Biochemist: The target is a YCII-related domain-containing protein from Mycolicibacterium: MPLYAGLYNYHNNEEARQKRAAVADQHVAFVEALMAQDAIVLATIRGDDDAPGGEIVVKAASKEAARDLFKRDPNTAAELGNWTLTDYVPVAGSLMETVAAAGES

The starting minibinder is: RSDVEVIFAVLRELSSPEDYEKIDSIVEKLRERDLSLEEQKALALFAAFTFGVDVRRLSRKLDRVIDRLRQ

Co-folded model of the target and the binder:
Amino acid sequence: MPLYAGLYNYHNNEEARQKRAAVADQHVAFVEALMAQDAIVLATIRGDDDAPGGEIVVKAASKEAARDLFKRDPNTAAELGNWTLTDYVPVAGSLMETVAAAGES
Amino acid sequence: RSDVEVIFAVLRELSSPEDYEKIDSIVEKLRERDLSLEEQKALALFAAFTFGVDVRRLSRKLDRVIDRLRQ
Repeated sequence: MPLYAGLYNYHNNEEARQKRAAVADQHVAFVEALMAQDAIVLATIRGDDDAPGGEIVVKAASKEAARDLFKRDPNTAAELGNWTLTDYVPVAGSLMETVAAAGES
Repeated sequence: RSDVEVIFAVLRELSSPEDYEKIDSIVEKLRERDLSLEEQKALALFAAFTFGVDVRRLSRKLDRVIDRLRQ
């Protein structure tokens, strides 16, 4: 299966942070549901106060299918940040073989 | 006390009191889920990020807690 990355670039202000906190339970439920489907290949959290965000890399049959998975996440809303979906092609790194192989399962 | 309650108690300890009700709500929803300890850790880290808790600090604390829970 191809890999796609949901890229989360949250707005770095108090109002947006409070809005994300308000829906934290729904975001956690979304992540749990993806884990139950074995859909997540890799997820990262940027520990940078200046660039809050992260990535969730999923395996999906198409970009449209990946977009449909992320539609359930309240954290994709424009008032919380700039969320985008991109192809994810591992090309190098100490974990590259493991990540690429997860898409082939 | 269930594993998910123990794991999220660590997050709660590092969180502001204003977030306690939201953390407790998450625990209530996860209590009935069949989750591995690794899955519970991951969900706690996603929650920590949302609440502005230091994710690396929480991850290290959770590794120690999980080691004790497995014994």

Structural biologist: All the structures are computed, and every verdict on binding is a prediction drawn from them, not a measurement.

Biochemist: What happens if the binder's glutamate 39 goes to tryptophan and phenylalanine 49 to leucine?

Structural biologist: Predicted binding is about the same, so the starting design remains the baseline. Both positions are in the binder's third helix. Trp39 keeps the contact with the target's Met35 and adds Ile40. Leu49, like the phenylalanine, rests against the target's Tyr10, Ile45, Pro52 and Gly53, suggesting that this patch accepts a nonaromatic hydrophobe.

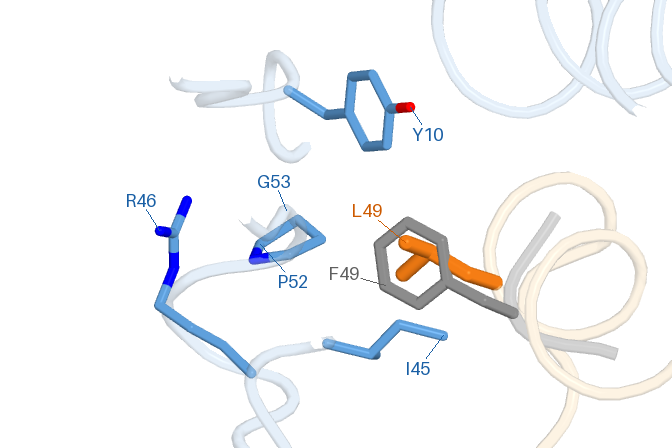
Phenylalanine 49 to leucine near the target's Tyr10, Ile45, Pro52 and Gly53, with the old side chain gray, the new orange and target residues blue. Only one of the repeated predictions is pictured each time, with dashes for its possible hydrogen bonds; the text follows the consensus of the predictions, so the two can differ.

Biochemist: What about leucine 30 to tryptophan with glutamate 39 to methionine?

Structural biologist: That mutant is expected to be a much weaker binder. Leu30, in the second helix, only grazes the target's Val28 and Glu32, while Glu39 lies against its Met35. The mutant has no reliable modelled position on the target, so I can't assign the loss to either change.

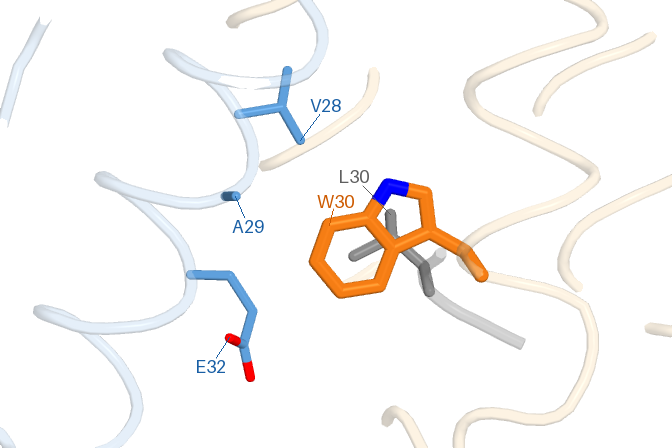
Leucine 30 to tryptophan, with the target's Val28, Ala29 and Glu32.

Biochemist: And lysine 22 to leucine with isoleucine 26 to methionine?

Structural biologist: The pair comes out behind in the prediction. In the second helix, Lys22 brushes the target's Ala21 and Ala22, and Ile26 sits against its Ala24, Asp25 and Val28. Flexible methionine might fit less snugly, but the mutant's placement is too uncertain to tell.

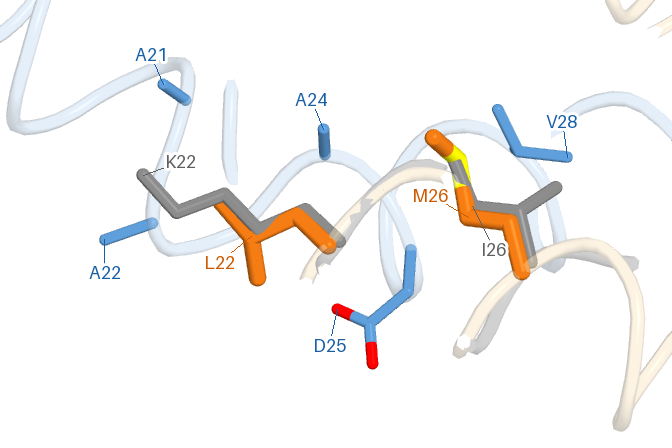
Lysine 22 to leucine and isoleucine 26 to methionine, with the target's Ala21, Ala22, Ala24, Asp25 and Val28.

Biochemist: How does phenylalanine 46 to tryptophan fare?

Structural biologist: It makes little predicted difference, and the baseline stays. From the third helix, Phe46 meets the target's Val31, Ala43 and Ile56. Tryptophan keeps those, reaches Thr44 and Ile45, and hydrogen-bonds to His27. Elsewhere, the binder's Ser25 gains a hydrogen bond to the target's Asp25, but Lys29 loses its salt bridge to that residue. Gains and losses may cancel.

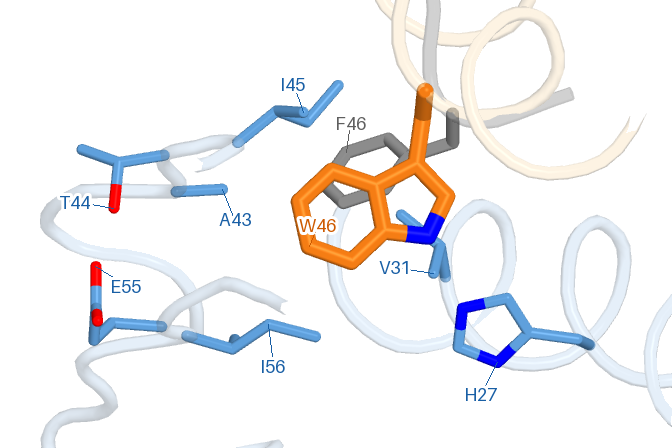
Phenylalanine 46 to tryptophan, with the target's His27, Val31, Ala43, Thr44, Ile45 and Ile56.

Biochemist: And phenylalanine 46 to methionine?

Structural biologist: It is predicted to destabilize the complex severely. The ring's contacts with the target's Val31, Ala43 and Ile56 give way to no dependable arrangement. Methionine is nonpolar too, so hydrophobicity alone appears insufficient here.

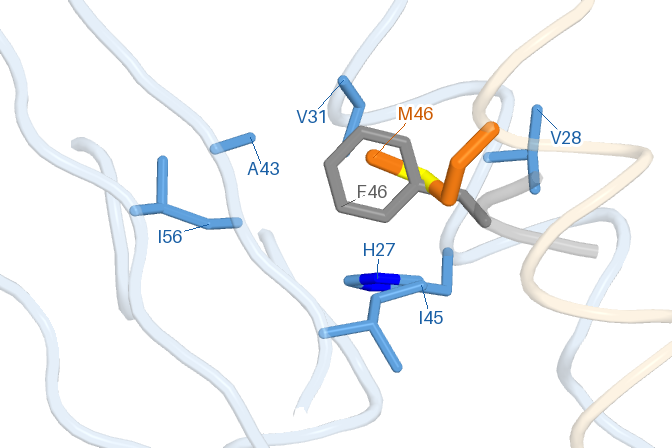
Phenylalanine 46 to methionine, with the target's Val31, Ala43 and Ile56.

Biochemist: What does glutamate 39 to lysine do?

Structural biologist: The prediction is essentially level, so it isn't kept. Either side chain lies against the target's uncharged Met35, probably through its hydrocarbon stem. The binder's Glu18 also picks up a salt bridge to the target's Arg17, without evident benefit.

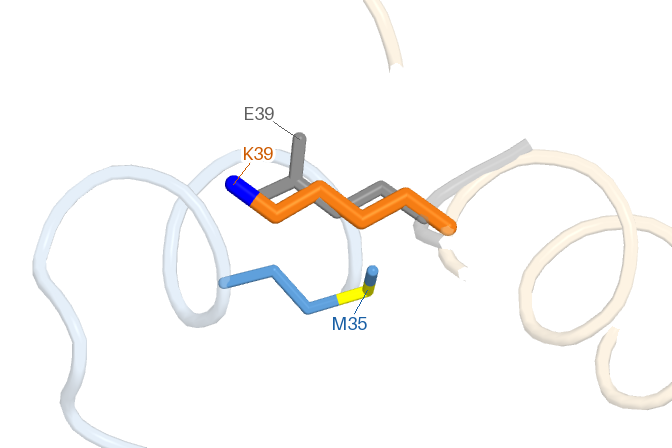
Glutamate 39 to lysine beside the target's Met35.

Biochemist: What about leucine 43 to arginine?

Structural biologist: This mutant is predicted to bind far worse. Leu43, in the third helix, nestles among Val28, Val31, Glu32 and Met35 on a target helix. With arginine, no convincing complex emerges. I infer that this mostly nonpolar patch resists burying a charge, even with Glu32 nearby.

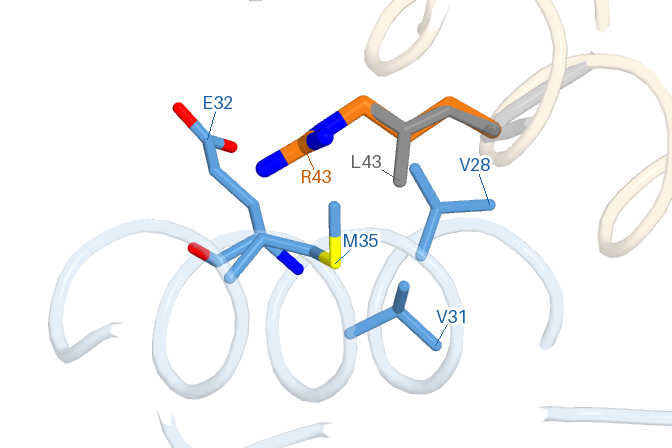
Leucine 43 to arginine, with the target's Val28, Val31, Glu32 and Met35.

Biochemist: And phenylalanine 46 to valine?

Structural biologist: It comes out far ahead in the prediction and becomes the baseline. Valine keeps the contact with the target's Val31 and gives up Ala43 and Ile56. Contacts don't explain the gain, and neither does size alone, since tryptophan is neutral and methionine unfavorable. Perhaps valine's compact, branched shape lets the helix seat better.

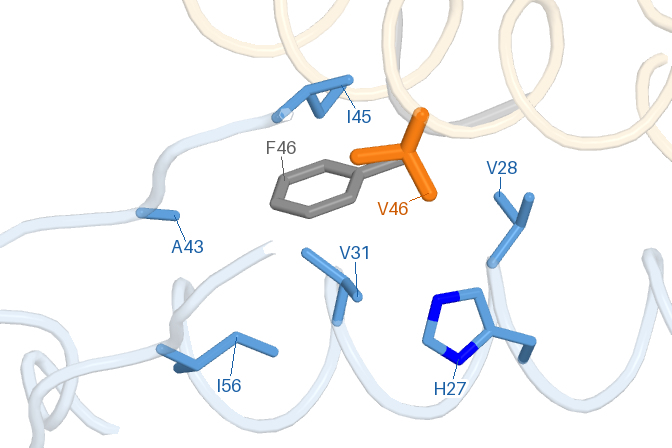
Phenylalanine 46 to valine, with the target's Val31, Ala43 and Ile56.

Biochemist: With Val46 in place, what about lysine 22 to tryptophan and leucine 35 to histidine?

Structural biologist: Together they are predicted to destabilize the complex. Trp22 settles against the target's Ala22, which lysine only skims. His35, in the loop before the third helix, keeps leucine's contact with the target's Glu32 and adds a hydrogen bond to it. These apparent gains leave the setback unexplained.

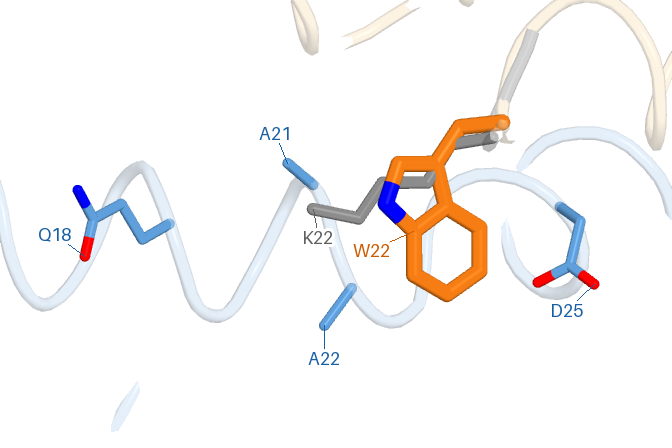
Lysine 22 to tryptophan, with the target's Gln18, Ala21, Ala22 and Asp25.

Biochemist: And glutamate 39 to lysine on this baseline?

Structural biologist: Now it is expected to give a much weaker binder. Lysine still touches the target's Met35, and the binder's Lys22 gains contact with the target's Asp25, so the contacts offer no explanation. A change that is neutral alongside Phe46 need not be neutral alongside Val46.

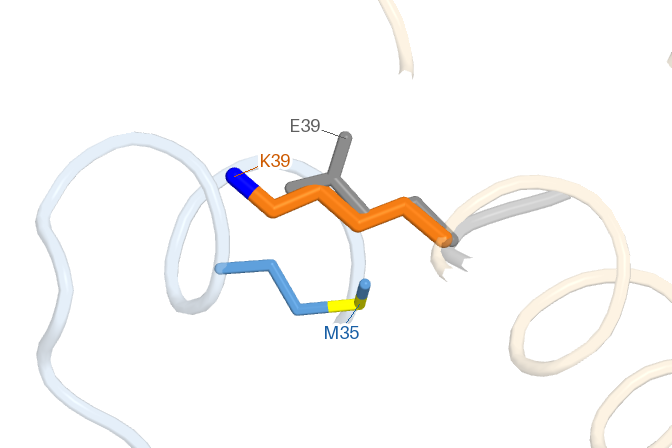
Glutamate 39 to lysine in the Val46 design, beside the target's Met35.

Biochemist: How about lysine 29 to arginine?

Structural biologist: Predicted binding hardly moves, and lysine stays. Lys29, in the second helix, forms a salt bridge with the target's Asp25, whereas arginine leans on the target's Ala29 instead. That bridge seems dispensable, perhaps because water competes for exposed charges.

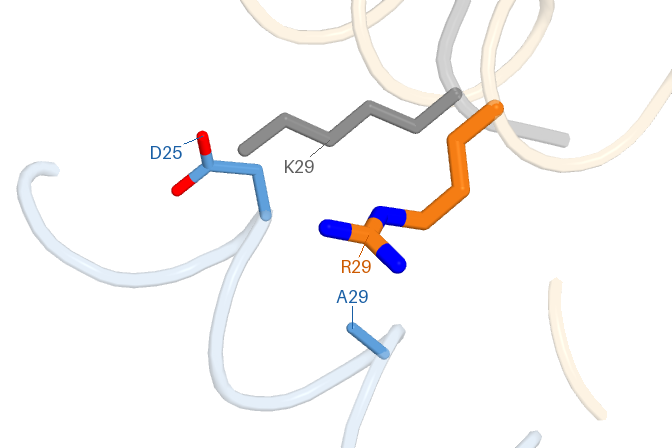
Lysine 29 to arginine, with the target's Asp25 and Ala29.

Biochemist: And leucine 30 to lysine with phenylalanine 51 to tyrosine?

Structural biologist: They fall far behind in the prediction. Lys30 keeps leucine's contact with the target's Glu32 and adds a salt bridge. Tyr51, in the third helix, covers the target's Ala21 and Ala24 as phenylalanine does. Bringing a hydroxyl toward those methyl groups could be costly, as could losing the leucine, but neither change is isolated.

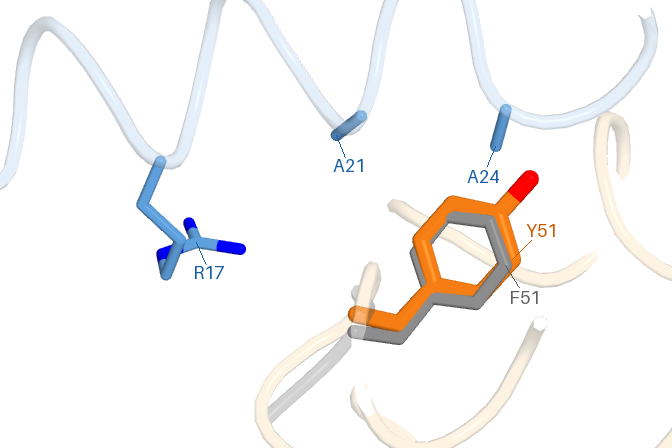
Phenylalanine 51 to tyrosine, with the target's Arg17, Ala21 and Ala24.

Biochemist: What about leucine 35 to lysine with threonine 50 to serine?

Structural biologist: This mutant is predicted to bind far better, and both changes join Val46 in the baseline. Lys35 stays against the target's Glu32 and adds a salt bridge. In the third helix, Thr50 touches the target's Arg20, Ala21 and Ala24 and makes a backbone hydrogen bond with Arg17; serine keeps only Ala24. Charge pairing, relieved crowding or both could be responsible.

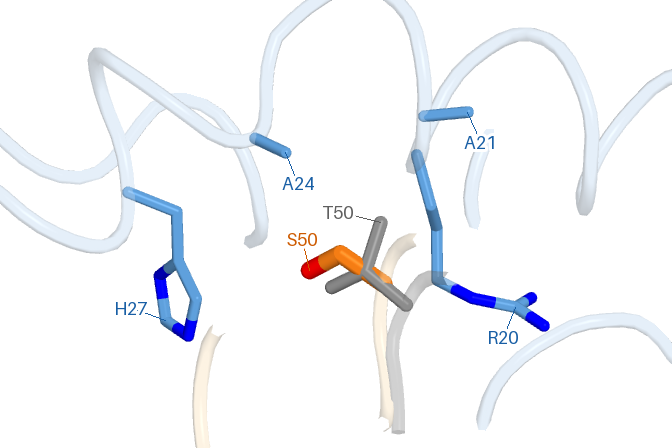
Threonine 50 to serine, with the target's Arg20, Ala21, Ala24 and His27.

Biochemist: From there, what of alanine 47 to valine and serine 50 to tryptophan?

Structural biologist: Expect a far weaker binder. Ala47, in the third helix, scarcely reaches the target's Val28, while valine presses on it and on Ala24. Trp50 spreads beyond Ala24 to the target's Tyr10, Arg17, Arg20 and Ala21. But the binder's Val46 loses the target's Val31, and Phe49 loses Tyr10. The added bulk may lever the helix out of position.

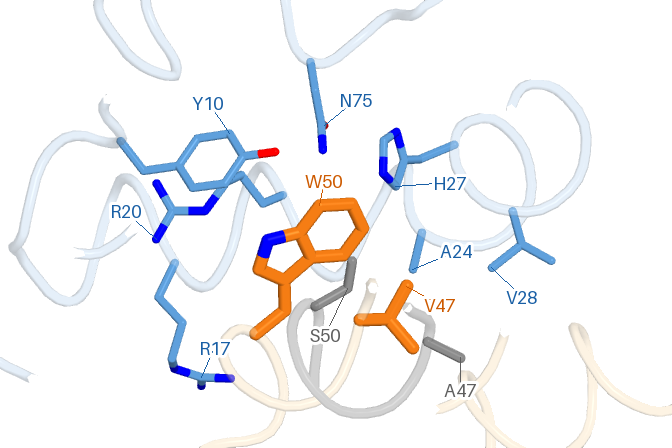
Alanine 47 to valine and serine 50 to tryptophan, with the target's Tyr10, Arg17, Arg20, Ala24 and Val28.

Biochemist: And isoleucine 26 to valine?

Structural biologist: The prediction is roughly a tie, so isoleucine remains. Valine keeps the target's Asp25 and Val28 and adds Ala24. The binder's Asp19 gains a salt bridge to the target's Arg17, while Lys22 loses its hydrogen bond to the backbone of the target's Ala22. Either branched hydrophobe seems to suit this spot.

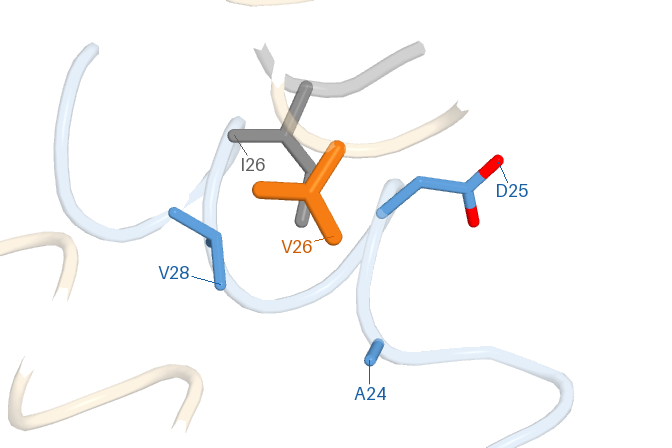
Isoleucine 26 to valine, with the target's Ala24, Asp25 and Val28.

Biochemist: What about glutamate 39 to phenylalanine with phenylalanine 51 to leucine?

Structural biologist: Binding is predicted to be worse. Phe39 touches the target's Glu32 as well as Met35, and Leu51 still covers its Ala21 and Ala24. The binder's Lys35, however, loses its salt bridge to Glu32. The new ring may displace it, though Leu51 could also contribute.

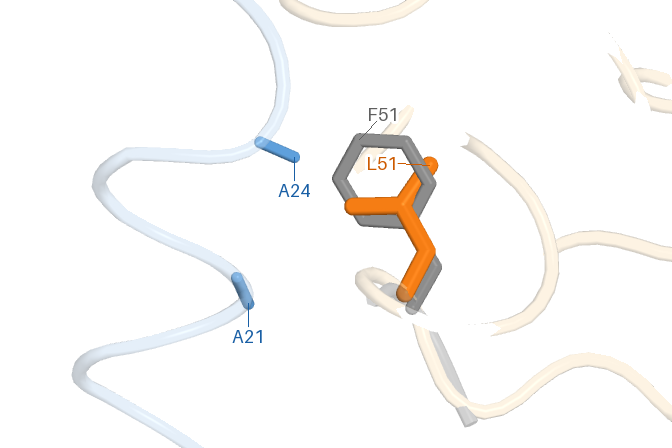
Phenylalanine 51 to leucine, with the target's Ala21 and Ala24.

Biochemist: And glutamate 39 to arginine with leucine 43 to phenylalanine?

Structural biologist: The combination is predicted to destabilize the complex greatly. Glu39 and Leu43 both rest on the target's Met35, and the mutant finds no trustworthy placement. A ring might overfill leucine's niche by the target's Val28 and Val31, but the charge reversal could also be responsible.

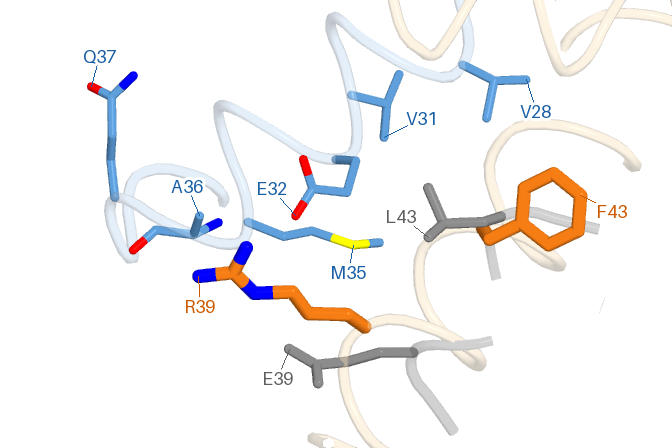
Glutamate 39 to arginine and leucine 43 to phenylalanine, overlaid on the baseline's pose, with the target's Val28, Val31, Glu32 and Met35.

Biochemist: How about lysine 22 to asparagine with lysine 35 to proline?

Structural biologist: That mutant comes out far behind in the prediction. Asn22 hydrogen-bonds to the backbone of the target's Ala21 instead of Ala22 and gives up contact with Asp25. Pro35 loses the salt bridge to the target's Glu32 and makes no lasting contact. Removing positive charges near these acidic residues may hurt, and proline may distort the loop.

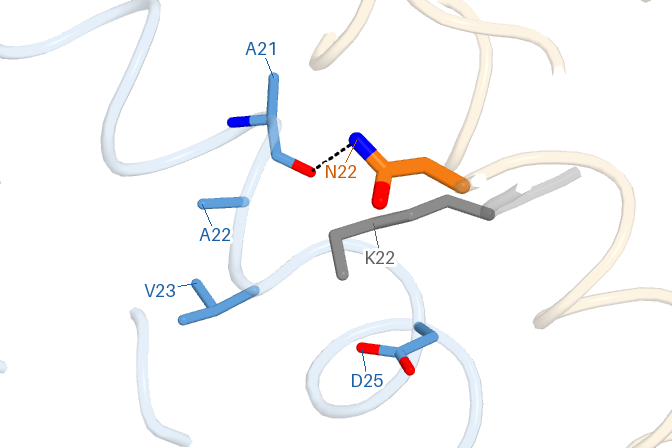
Lysine 22 to asparagine, with the target's Ala21, Ala22 and Asp25.

Biochemist: Which design is best overall?

Structural biologist: The one carrying phenylalanine 46 to valine, leucine 35 to lysine and threonine 50 to serine. It is predicted to bind far better than the start, with a confidently modelled interface.

Its sequence is: RSDVEVIFAVLRELSSPEDYEKIDSIVEKLRERDKSLEEQKALALVAAFSFGVDVRRLSRKLDRVIDRLRQ

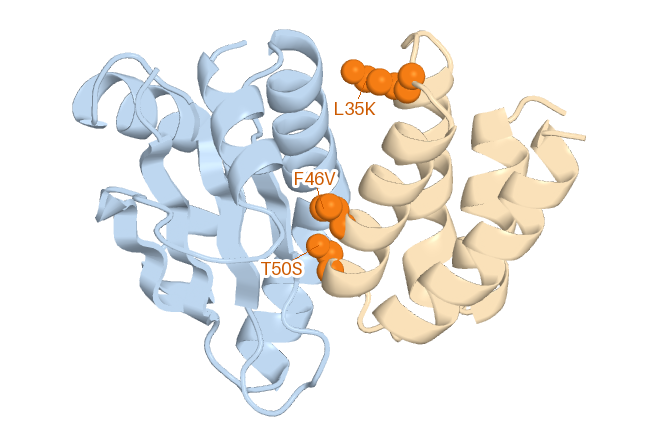
The final complex, with the target pale blue, the binder pale orange and side chains that differ from the start as orange spheres.

Biochemist: So what does this target want from a binder?

Structural biologist: The predictions favor a closely fitted hydrophobic face. The binder's Leu43 and Val46 meet the target around Val31, Phe49 and Val55 meet its Ile45, Phe51 covers its Ala21 and Ala24, and isoleucine or valine at 26 meets its Val28. Small residues at binder positions 47 and 50 appear preferable.

Around that face, they favor keeping the binder's Glu39, with Lys22 near the target's Asp25 and Arg33 and Lys35 paired with its Glu32, although Lys35's benefit is seen only together with Ser50.

They disfavor arginine at binder position 43, methionine at 46 and, with Val46 present, lysine at 39. Added bulk at 47 and 50 and proline at 35 also look risky, though these appear only in paired changes. Extra contacts alone are a poor guide, since both predicted improvements involve a smaller side chain that touches less of the target.